# Sequence changes in a minibinder against a Burkholderia dienelactone hydrolase domain-containing protein

The target was a dienelactone hydrolase domain-containing protein from Burkholderia.

Target sequence: MTRYRDDTDVNGPIREFHGADDDYDPAPACAAYFERLQQAGRDATMTVFPHASHAFDMPYAMPTVVVKGAQTVRACRIVENESGELMNEATGAPFSFHDDCVQTDPHVGGNAQARDAAIVDVIAYLKTVLGGGGDAPGD

Starting binder sequence: MRRRSATVLVRFRSPDGLRSVERLVRISLDEDGNLRVTRVARASAPDRPVRPFDDRNLRRQLKRLFGDGSDEGFSDFSFTVREVRDD

Here is the predicted structure of the unmutated complex.
């Protein structure tokens, strides 16, 4: 996951839903971002679904397939500098899709179990946010 | 029953992680306890610009996310609850 300037400055509770096997946008990099959000005092939670790839929420039980020729930055360390440029941290130069860290042929695929679990989690969380007015305040 | 609503920014990330497509929506509970979702006018997210509404894939994902029953398809996304209010 690219590290943007001021990316911990978010306006409220944030929730991420991510496949554990995602090699388009790897879960460990997103987990590190969410740890930075938490360290900045944000209400930030990431849910990781076992055996789920990128696009796991697809409505069909599609087998995992390679997206031939698609480029990813999963092995890149990209950081936004003070002037808004995306820099390749390993080279110290502006990021390019020709950089050695760029990899190809990631996977996508549906995962009905993870999809159904994500739906349940999202709906339950949103109902909690909206239904909290029915509970007496703790004080 | 008191009706609450929340304004939610939903972000869908591109596969390369360098771009995002974002939608600002309002959610509420109806009298039966079902989520209702409406699209709010375009507004910039604090961390990313809001994309135009006519992204049909994002619309399907938002509908599934908020329980309208028309799609099942959200997975690799995040959302931020921006505002909760009693109506």
């Amino acid at each position: 996951m690219t590290r943007y300037r001021d990316d911990t400055d978010v306006n409220g509770p944030i929730r991420e839903f991510h496949g554990a096997d995602d090699d388009y946008d790897p879960a460990p990099a997103c987990a590190a971002y969410f740890e930075r959000l938490q360290q900045a005092g944000r209400d930030a939670t990431m849910t990781v679904f076992p055996h789920a790839s990128h696009a796991f929420d697809m409505p069909y039980a599609m087998p995992t397939v390679v997206v031939k020729g698609a480029q990813t930055v999963r092995a890149c360390r990209i950081v936004e500098n003070e002037s808004g440029e995306l820099m390749n941290e390993a080279t110290g130069a502006p990021f390019s899709f020709h950089d050695d860290c760029v990899q190809t042929d990631p996977h996508v695929g549906g995962n009905a179990q993870a999809r159904d679990a994500a739906i349940v989690d999202v709906i339950a969380y949103l109902k909690t946010v909206l239904g909290g007015g029915g509970d007496a305040p703790g004080d | 029953m008191r009706r609450r609503s929340a304004t939610v920014l939903v972000r869908f990330r591109s596969p390369d992680g360098l771009r995002s497509v974002e939608r600002l929506v309002r959610i509420s509970l109806d009298e039966d306890g079902n989520l209702r979702v409406t699209r709010v006018a375009r507004a910039s997210a604090p961390d990313r610009p809001v994309r135009p509404f006519d992204d049909r894939n994002l619309r399907r994902q938002l509908k599934r996310l908020f329980g309208d029953g028309s799609d099942e398809g959200f997975s690799d996304f995040s959302f931020t609850v921006r505002e909760v209010r009693d109506d």

All structures and binding effects described here were predicted by computation, and none was measured experimentally.

## 1. p.Ile27Trp and p.Arg82Ser

In this variant, predicted binding was weaker than in the baseline (the best design so far, initially the starting binder), which was retained. Binder Ile27 had rested against Leu126 and Leu130 of a target helix, and binder Arg82 against target Asn11. The variant could not be placed reliably, so crowding by the bulky tryptophan remained only a possible cause.

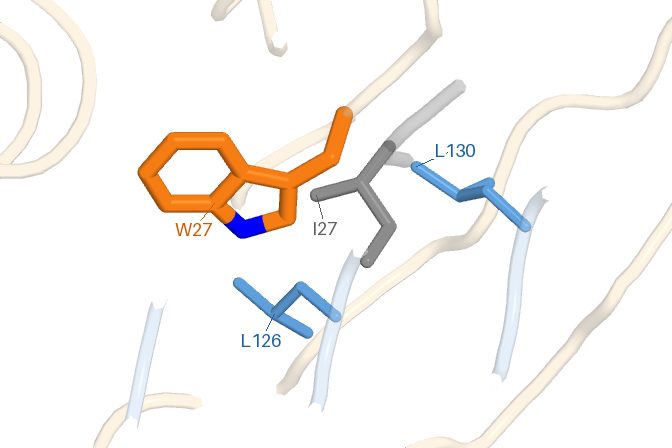
The p.Ile27Trp change beside target Leu126 and Leu130, with the old side chain gray, the new one orange and target residues blue. Here and below, any dashes link polar atoms that lie close in one sampled model; some don't hold up in repeat predictions, and the text doesn't count them.

## 2. p.Phe79Tyr and p.Thr80Tyr

With these two tyrosines, predicted binding got worse. Binder Phe79, in the strand paired with the target, had lain among target Arg15, Phe17, Val122, Tyr125 and Leu126, while binder Thr80 touched target Gly12. No dependable pose emerged. A hydroxyl may have been costly in the largely nonpolar site around position 79.

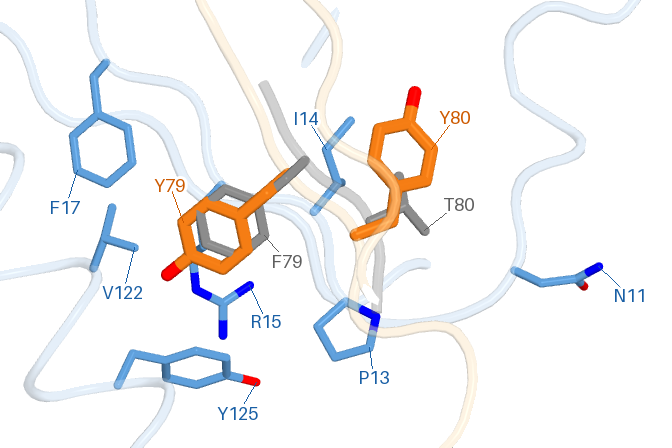
The p.Phe79Tyr and p.Thr80Tyr changes near target Pro13, Arg15, Phe17, Val122 and Tyr125.

## 3. p.Leu65Pro and p.Ser75Glu

The computed outcome of this pair was strongly negative, and the binding geometry became uncertain. Binder Leu65 had made no stable target contact, but proline could have disrupted its helix. Binder Ser75 had grazed target Ala55, Phe56 and Asp57, where a glutamate risked charge repulsion.

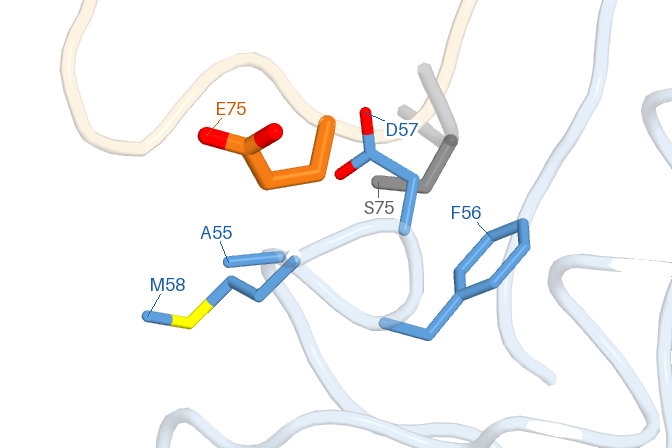
The p.Ser75Glu change near target Ala55, Phe56 and Asp57, with the variant superposed on the earlier pose.

## 4. p.Arg4Asp and p.Phe79Tyr

By the model's reckoning, this variant was a weaker binder than the baseline. Binder Arg4 had leaned on target Leu130, a contact that the short aspartate would struggle to keep. Tyrosine at binder position 79 again accompanied an unresolved pose, although its own effect was not isolated.

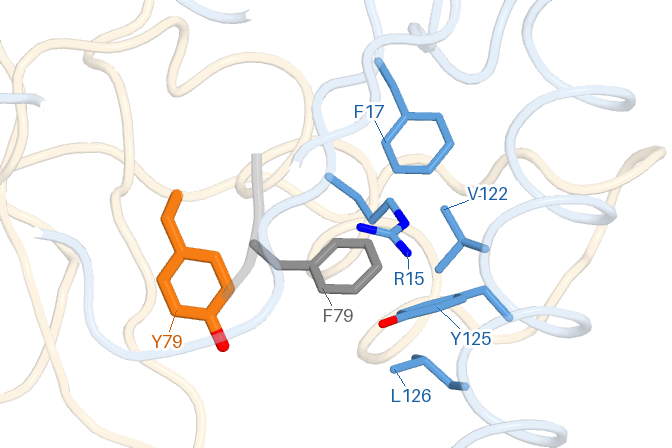
The p.Phe79Tyr change among target Phe17, Val122, Tyr125 and Leu126, with the variant superposed on the earlier pose.

## 5. p.Ser78Thr, p.Thr80Ile and p.Arg82Pro

In this variant, the modelled association was weaker than in the baseline. The original binder residues shared one strand and had touched target Glu16, Gly12 and Asn11, respectively. Their replacements gave no trustworthy arrangement. Proline, which lacks a backbone NH, may have disturbed the strand.

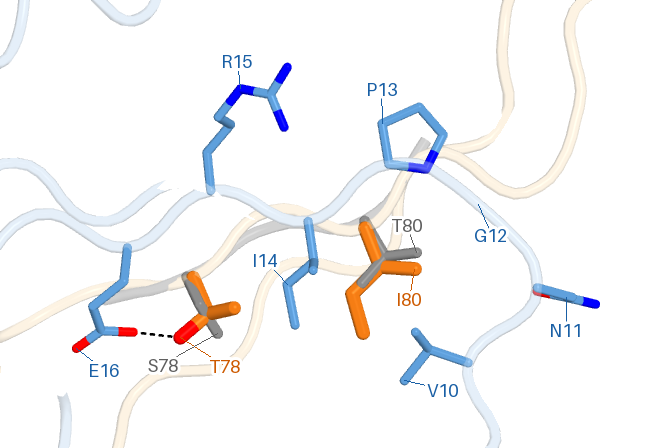
The p.Ser78Thr and p.Thr80Ile changes along target Asn11 to Glu16.

## 6. p.Ile27Val, p.Arg64Tyr and p.Ser75Trp

With these changes, predicted binding stayed about where it was, and none was kept. Binder Val27 still met target Leu130 but lost Leu126. Binder Trp75 only brushed target His54 and Asp57, and binder position 64 had no lasting contact in either form. The added aromatic rings apparently found little to bury.

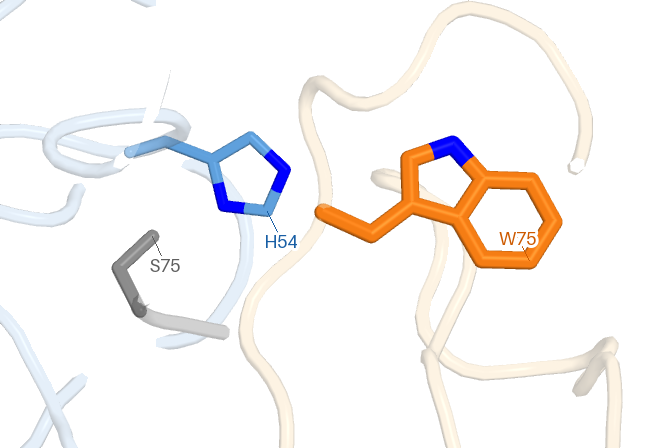
The p.Ser75Trp change beside target His54, with the old binder superposed on the new pose.

## 7. p.Ala6Glu and p.Phe79Leu

The computed outcome of this pair was negative, with no credible placement of the binder. Binder Ala6 had sat at the edge of target Val129 and Leu130, a nonpolar surface poorly suited to a carboxylate. Leucine preserved the hydrophobic character of binder position 79 but reduced its size. The two effects could not be separated.

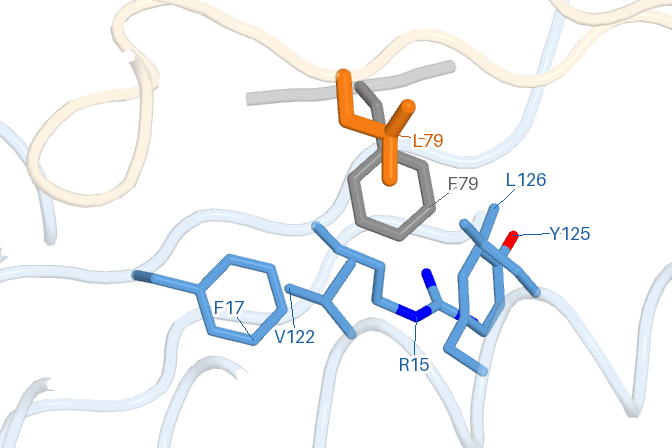
The p.Phe79Leu change among target Arg15, Phe17, Val122, Tyr125 and Leu126.

## 8. p.Arg2Tyr, p.Pro15Tyr and p.Leu65Arg

The model rated this variant about as good a binder as the baseline, which stayed in place. Binder Tyr15 lay against target Tyr24, as proline had, and binder positions 2 and 65 still lacked persistent contacts. A new contact between binder Lys63 and target Asp57 brought no evident net gain.

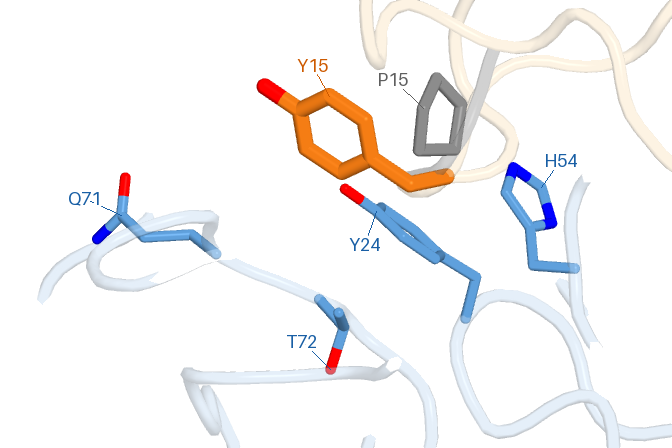
The p.Pro15Tyr change near target Tyr24 and His54.

## 9. p.Arg4Asn, p.Ile27Glu and p.Glu72Ser

In this variant, predicted binding was far weaker than in the baseline, and no pose could be trusted. Binder Arg4 and Ile27 had both covered target Leu130, with Ile27 also reaching Leu126, whereas binder Glu72 had no regular partner. Presenting a charge to these leucines was a plausible cause of the loss.

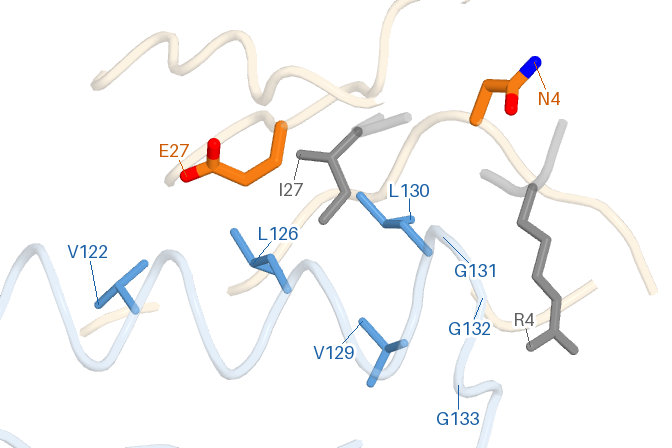
The p.Arg4Asn and p.Ile27Glu changes near target Leu126, Val129 and Leu130.

## 10. p.Ser75Arg, p.Phe77Lys and p.Ser78Lys

With these three basic residues, predicted binding got much worse. Target Asp57 and Glu16 had lain beside binder Ser75 and Ser78, yet complementary charges yielded no settled complex. Binder Phe77 had been seated against target Phe17 and Val122, and losing that hydrophobic contact may have outweighed any attraction.

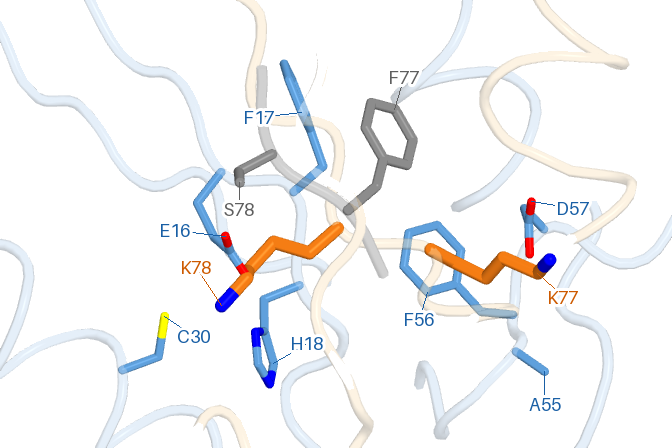
The p.Phe77Lys and p.Ser78Lys changes near target Glu16, Phe17 and Asp57, with the variant superposed on the earlier pose.

## 11. p.Leu35Ala, p.Phe74Gln and p.Phe79Tyr

The computed outcome of this combination was negative, and its pose was unreliable. Binder Leu35 had spanned target Ile123, Leu126 and Lys127, more surface than alanine could be expected to cover. Binder Phe74 had only skimmed target Asp57. Tyrosine at binder position 79 remained suspect, again without being tested alone.

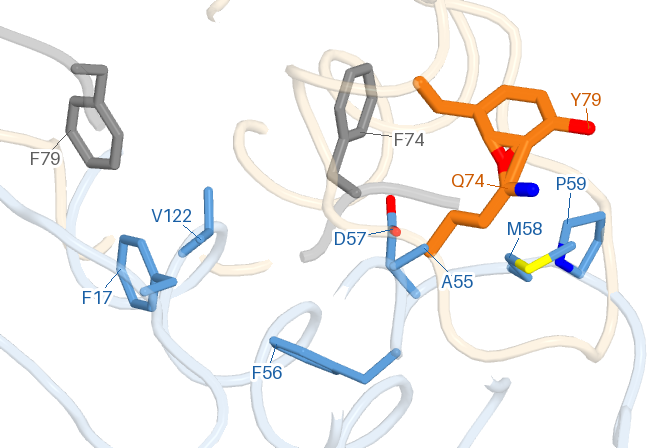
The p.Phe74Gln and p.Phe79Tyr changes near target Phe17, Asp57 and Val122, with the variant superposed on the earlier pose.

## 12. p.Phe66Leu, p.Phe74Met and p.Val84Ile

By the model's reckoning, this variant bound less well than the baseline and had no well-defined position. Binder Phe66 had lacked a consistent target contact, while binder Phe74 and Val84 had only marginally reached target Asp57 and Val129, respectively. These contacts did not explain the loss.

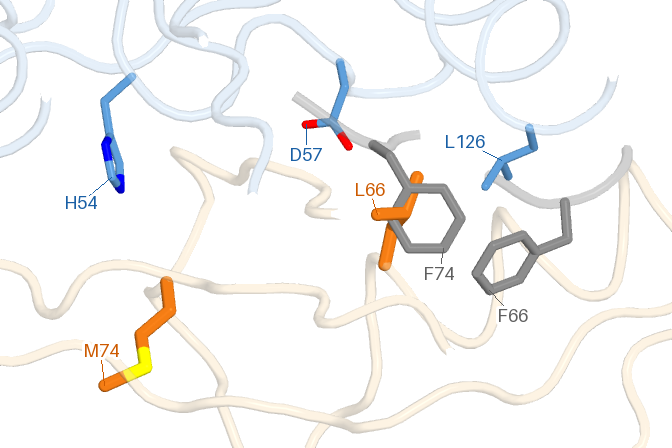
The p.Phe66Leu and p.Phe74Met changes with target His54, Asp57 and Leu126, the variant superposed on the earlier pose.

## 13. p.Ser28Val and p.Gly67Ala

In this variant, predicted binding was stronger, and it became the baseline. Binder Ala67 met target Pro59, where glycine had made no stable contact, while Val28 gave up serine's faint contact with target Leu130. Elsewhere, binder Ala6 settled against target Leu130, binder Leu58 reached target Ile123, and binder Arg13 formed a salt bridge with target Asp25, although binder Leu29 left target Lys127. Alanine suits the helix at position 67 and valine the strand at position 28, so either may have steadied the fold.

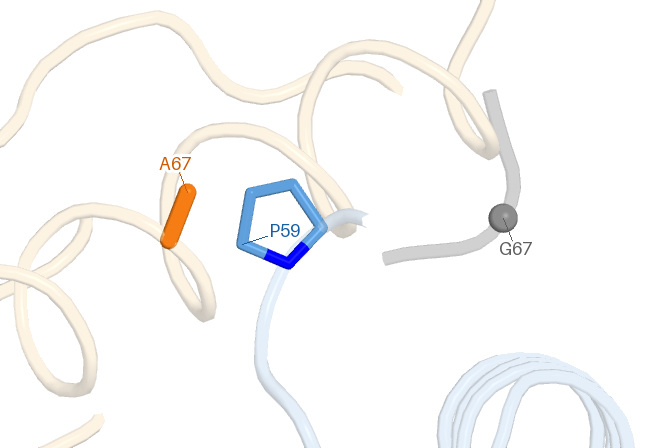
The p.Gly67Ala change beside target Pro59, with the old binder superposed on the new pose.

## 14. p.Leu35Lys

With this single change, predicted binding got worse, and leucine was retained. Binder Leu35 had contacted target Leu126, Lys127 and Leu130; lysine kept only the latter two, and binder Leu29 also lost target Leu130. Reduced hydrophobic cover and a like charge near target Lys127 probably contributed.

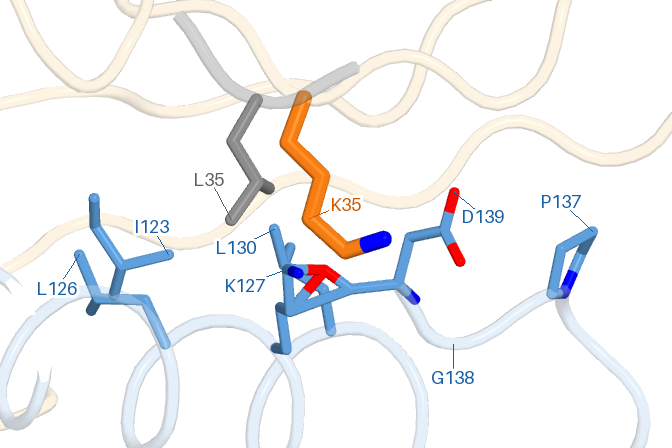
The p.Leu35Lys change near target Leu126, Lys127 and Leu130.

## 15. p.Asp76Ser and p.Asp86Val

The computed outcome of this pair was essentially flat, and neither change was kept. Binder Asp76 had hydrogen-bonded to target His54 but lay near the like charges of target Asp22 and Asp25. Serine bonded to Asp22 instead and still touched target His18. Binder Leu18 gained a backbone hydrogen bond to target Tyr4, while binder position 86 stayed uninvolved. Removing the charge conflict seemed insufficient here.

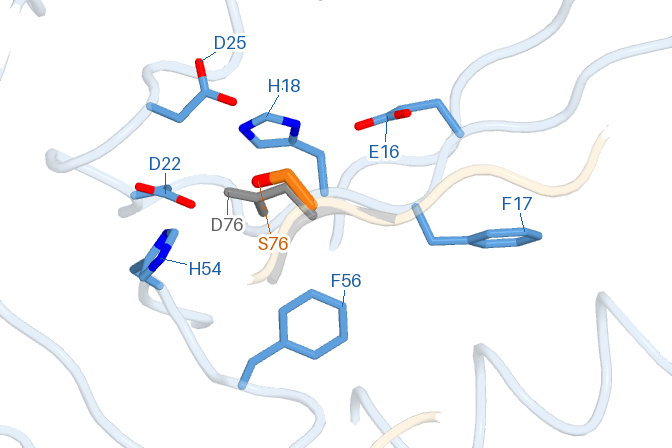
The p.Asp76Ser change near target His18, Asp22, Asp25 and His54.

## 16. p.Pro15Gly

The model judged this variant a stronger binder, making it the new baseline. Binder Pro15 had pressed against target Tyr24 and His54, whereas glycine only lightly touched those residues and Asp25. The contacts did not account for the gain. Since tyrosine had brought no benefit in variant 8, glycine's particular backbone freedom may have eased the loop's fit.

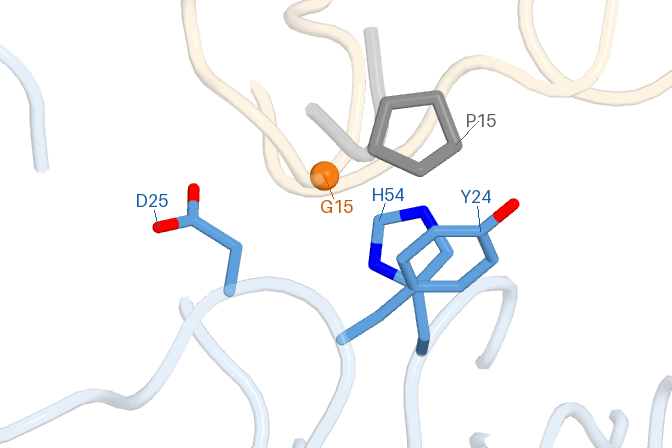
The p.Pro15Gly change near target Tyr24, Asp25 and His54.

## 17. p.Asp76Asn, p.Ser78Thr and p.Phe79Leu

In this variant, predicted binding was far stronger than in the baseline, and all three changes were carried forward. Binder Asn76 shed aspartate's charge and its bond to target His54. It hydrogen-bonded instead to target His18, Asp22 and the Gly19 backbone, and through its own backbone to target Asp57. Binder Thr78 turned serine's contact with target Glu16 into a hydrogen bond and reached target Ile14.

Binder Leu79 kept the backbone pairing with target Arg15 and contacts with Phe17 and Val122, but lost side-chain contact with Arg15 and Tyr125. Binder Val81 picked up target Tyr125 and Val129, and binder Ile27 gained target Leu130. The amide's network offered an attractive explanation, but no change was isolated. Thr78 and Leu79 had each appeared in a variant predicted to be weaker, suggesting that context mattered.

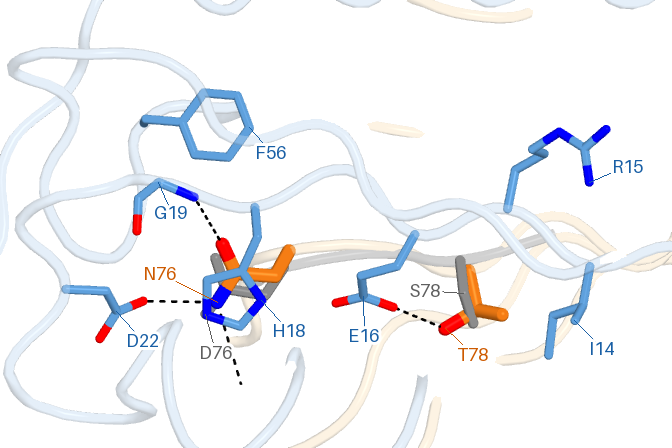
The p.Asp76Asn and p.Ser78Thr changes near target Ile14, Glu16, His18, Gly19 and Asp22.

## 18. p.Asp16Thr

With this change, predicted binding got worse, and aspartate was retained. Binder Asp16 had made a backbone hydrogen bond to target Thr2 and touched target Val73 and Phe97. Threonine kept only Phe97, perhaps because its branched side chain altered the loop's conformation.

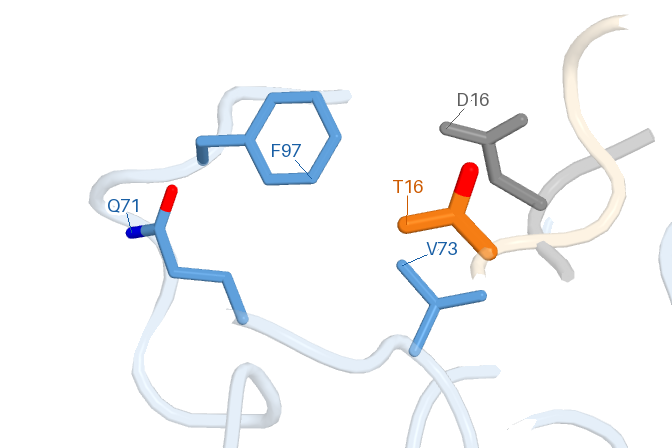
The p.Asp16Thr change near target Val73 and Phe97.

## 19. p.Leu58Met and p.Phe77Lys

The computed outcome of this pair was negative, so the baseline stood. Binder Met58 touched target Ile123 just as leucine had. Binder Lys77 preserved the backbone pairing with target Phe17 and formed a salt bridge with target Asp57, but surrendered phenylalanine's side-chain contacts with Phe17, Ala118 and Val122. Binder Phe66 also lost target Arg115. Consistent with variant 10, an ion pair seemed a poor substitute for the aromatic ring.

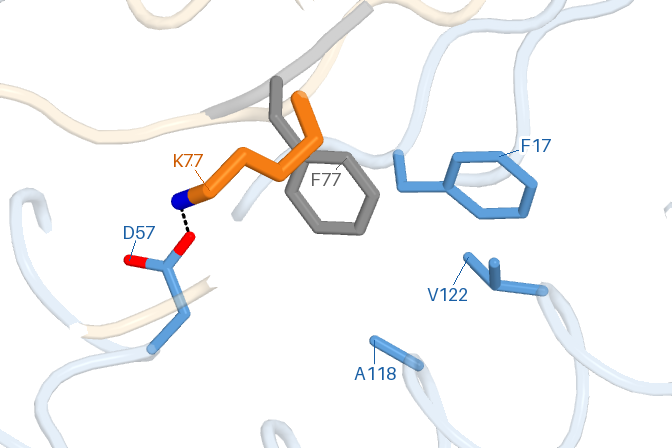
The p.Phe77Lys change near target Phe17, Asp57, Ala118 and Val122.

## What the predictions favored

Variant 17 was the best design overall, with a confidently modelled interface and predicted binding far stronger than at the start. It carried p.Pro15Gly, p.Ser28Val, p.Gly67Ala, p.Asp76Asn, p.Ser78Thr and p.Phe79Leu.

Final binder sequence: MRRRSATVLVRFRSGDGLRSVERLVRIVLDEDGNLRVTRVARASAPDRPVRPFDDRNLRRQLKRLFADGSDEGFSNFTLTVREVRDD

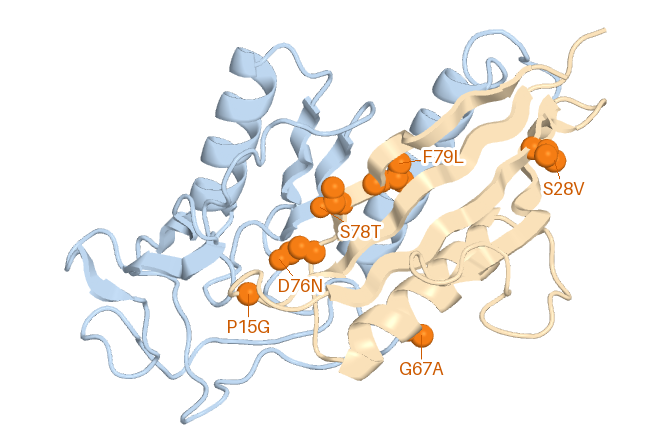
The final complex, with the target pale blue, the binder pale orange and side chains differing from the start as orange spheres.

The predictions favored a strand in which binder positions 77, 79 and 81 paired with the backbone of target Phe17, Arg15 and Pro13. Hydrophobic side chains suited these positions: phenylalanine, leucine and valine together covered target Phe17, Ala118, Val122, Tyr125 and Val129. Binder Ala6, Ile27, Leu29 and Leu35 extended the nonpolar cover around target Leu126 and Leu130, while Leu58, Leu62 and Phe66 of the binder helix lay along target Ile119 and Ile123.

At the acidic rim formed by target Glu16, Asp22, Asp25 and Asp57, the best design offered neutral hydrogen-bonding groups from binder Ser75, Asn76 and Thr78, with salt bridges from binder Arg13. In the nearby binder loop, single changes supported glycine at position 15 and aspartate at position 16.

The predictions disfavored lysine at binder position 35 and threonine at 16. With less certainty, because other changes accompanied them, they also argued against charges at positions 6, 27, 75 and 77, tryptophan at 27, tyrosine at 79, and proline within the helix or the pairing strand.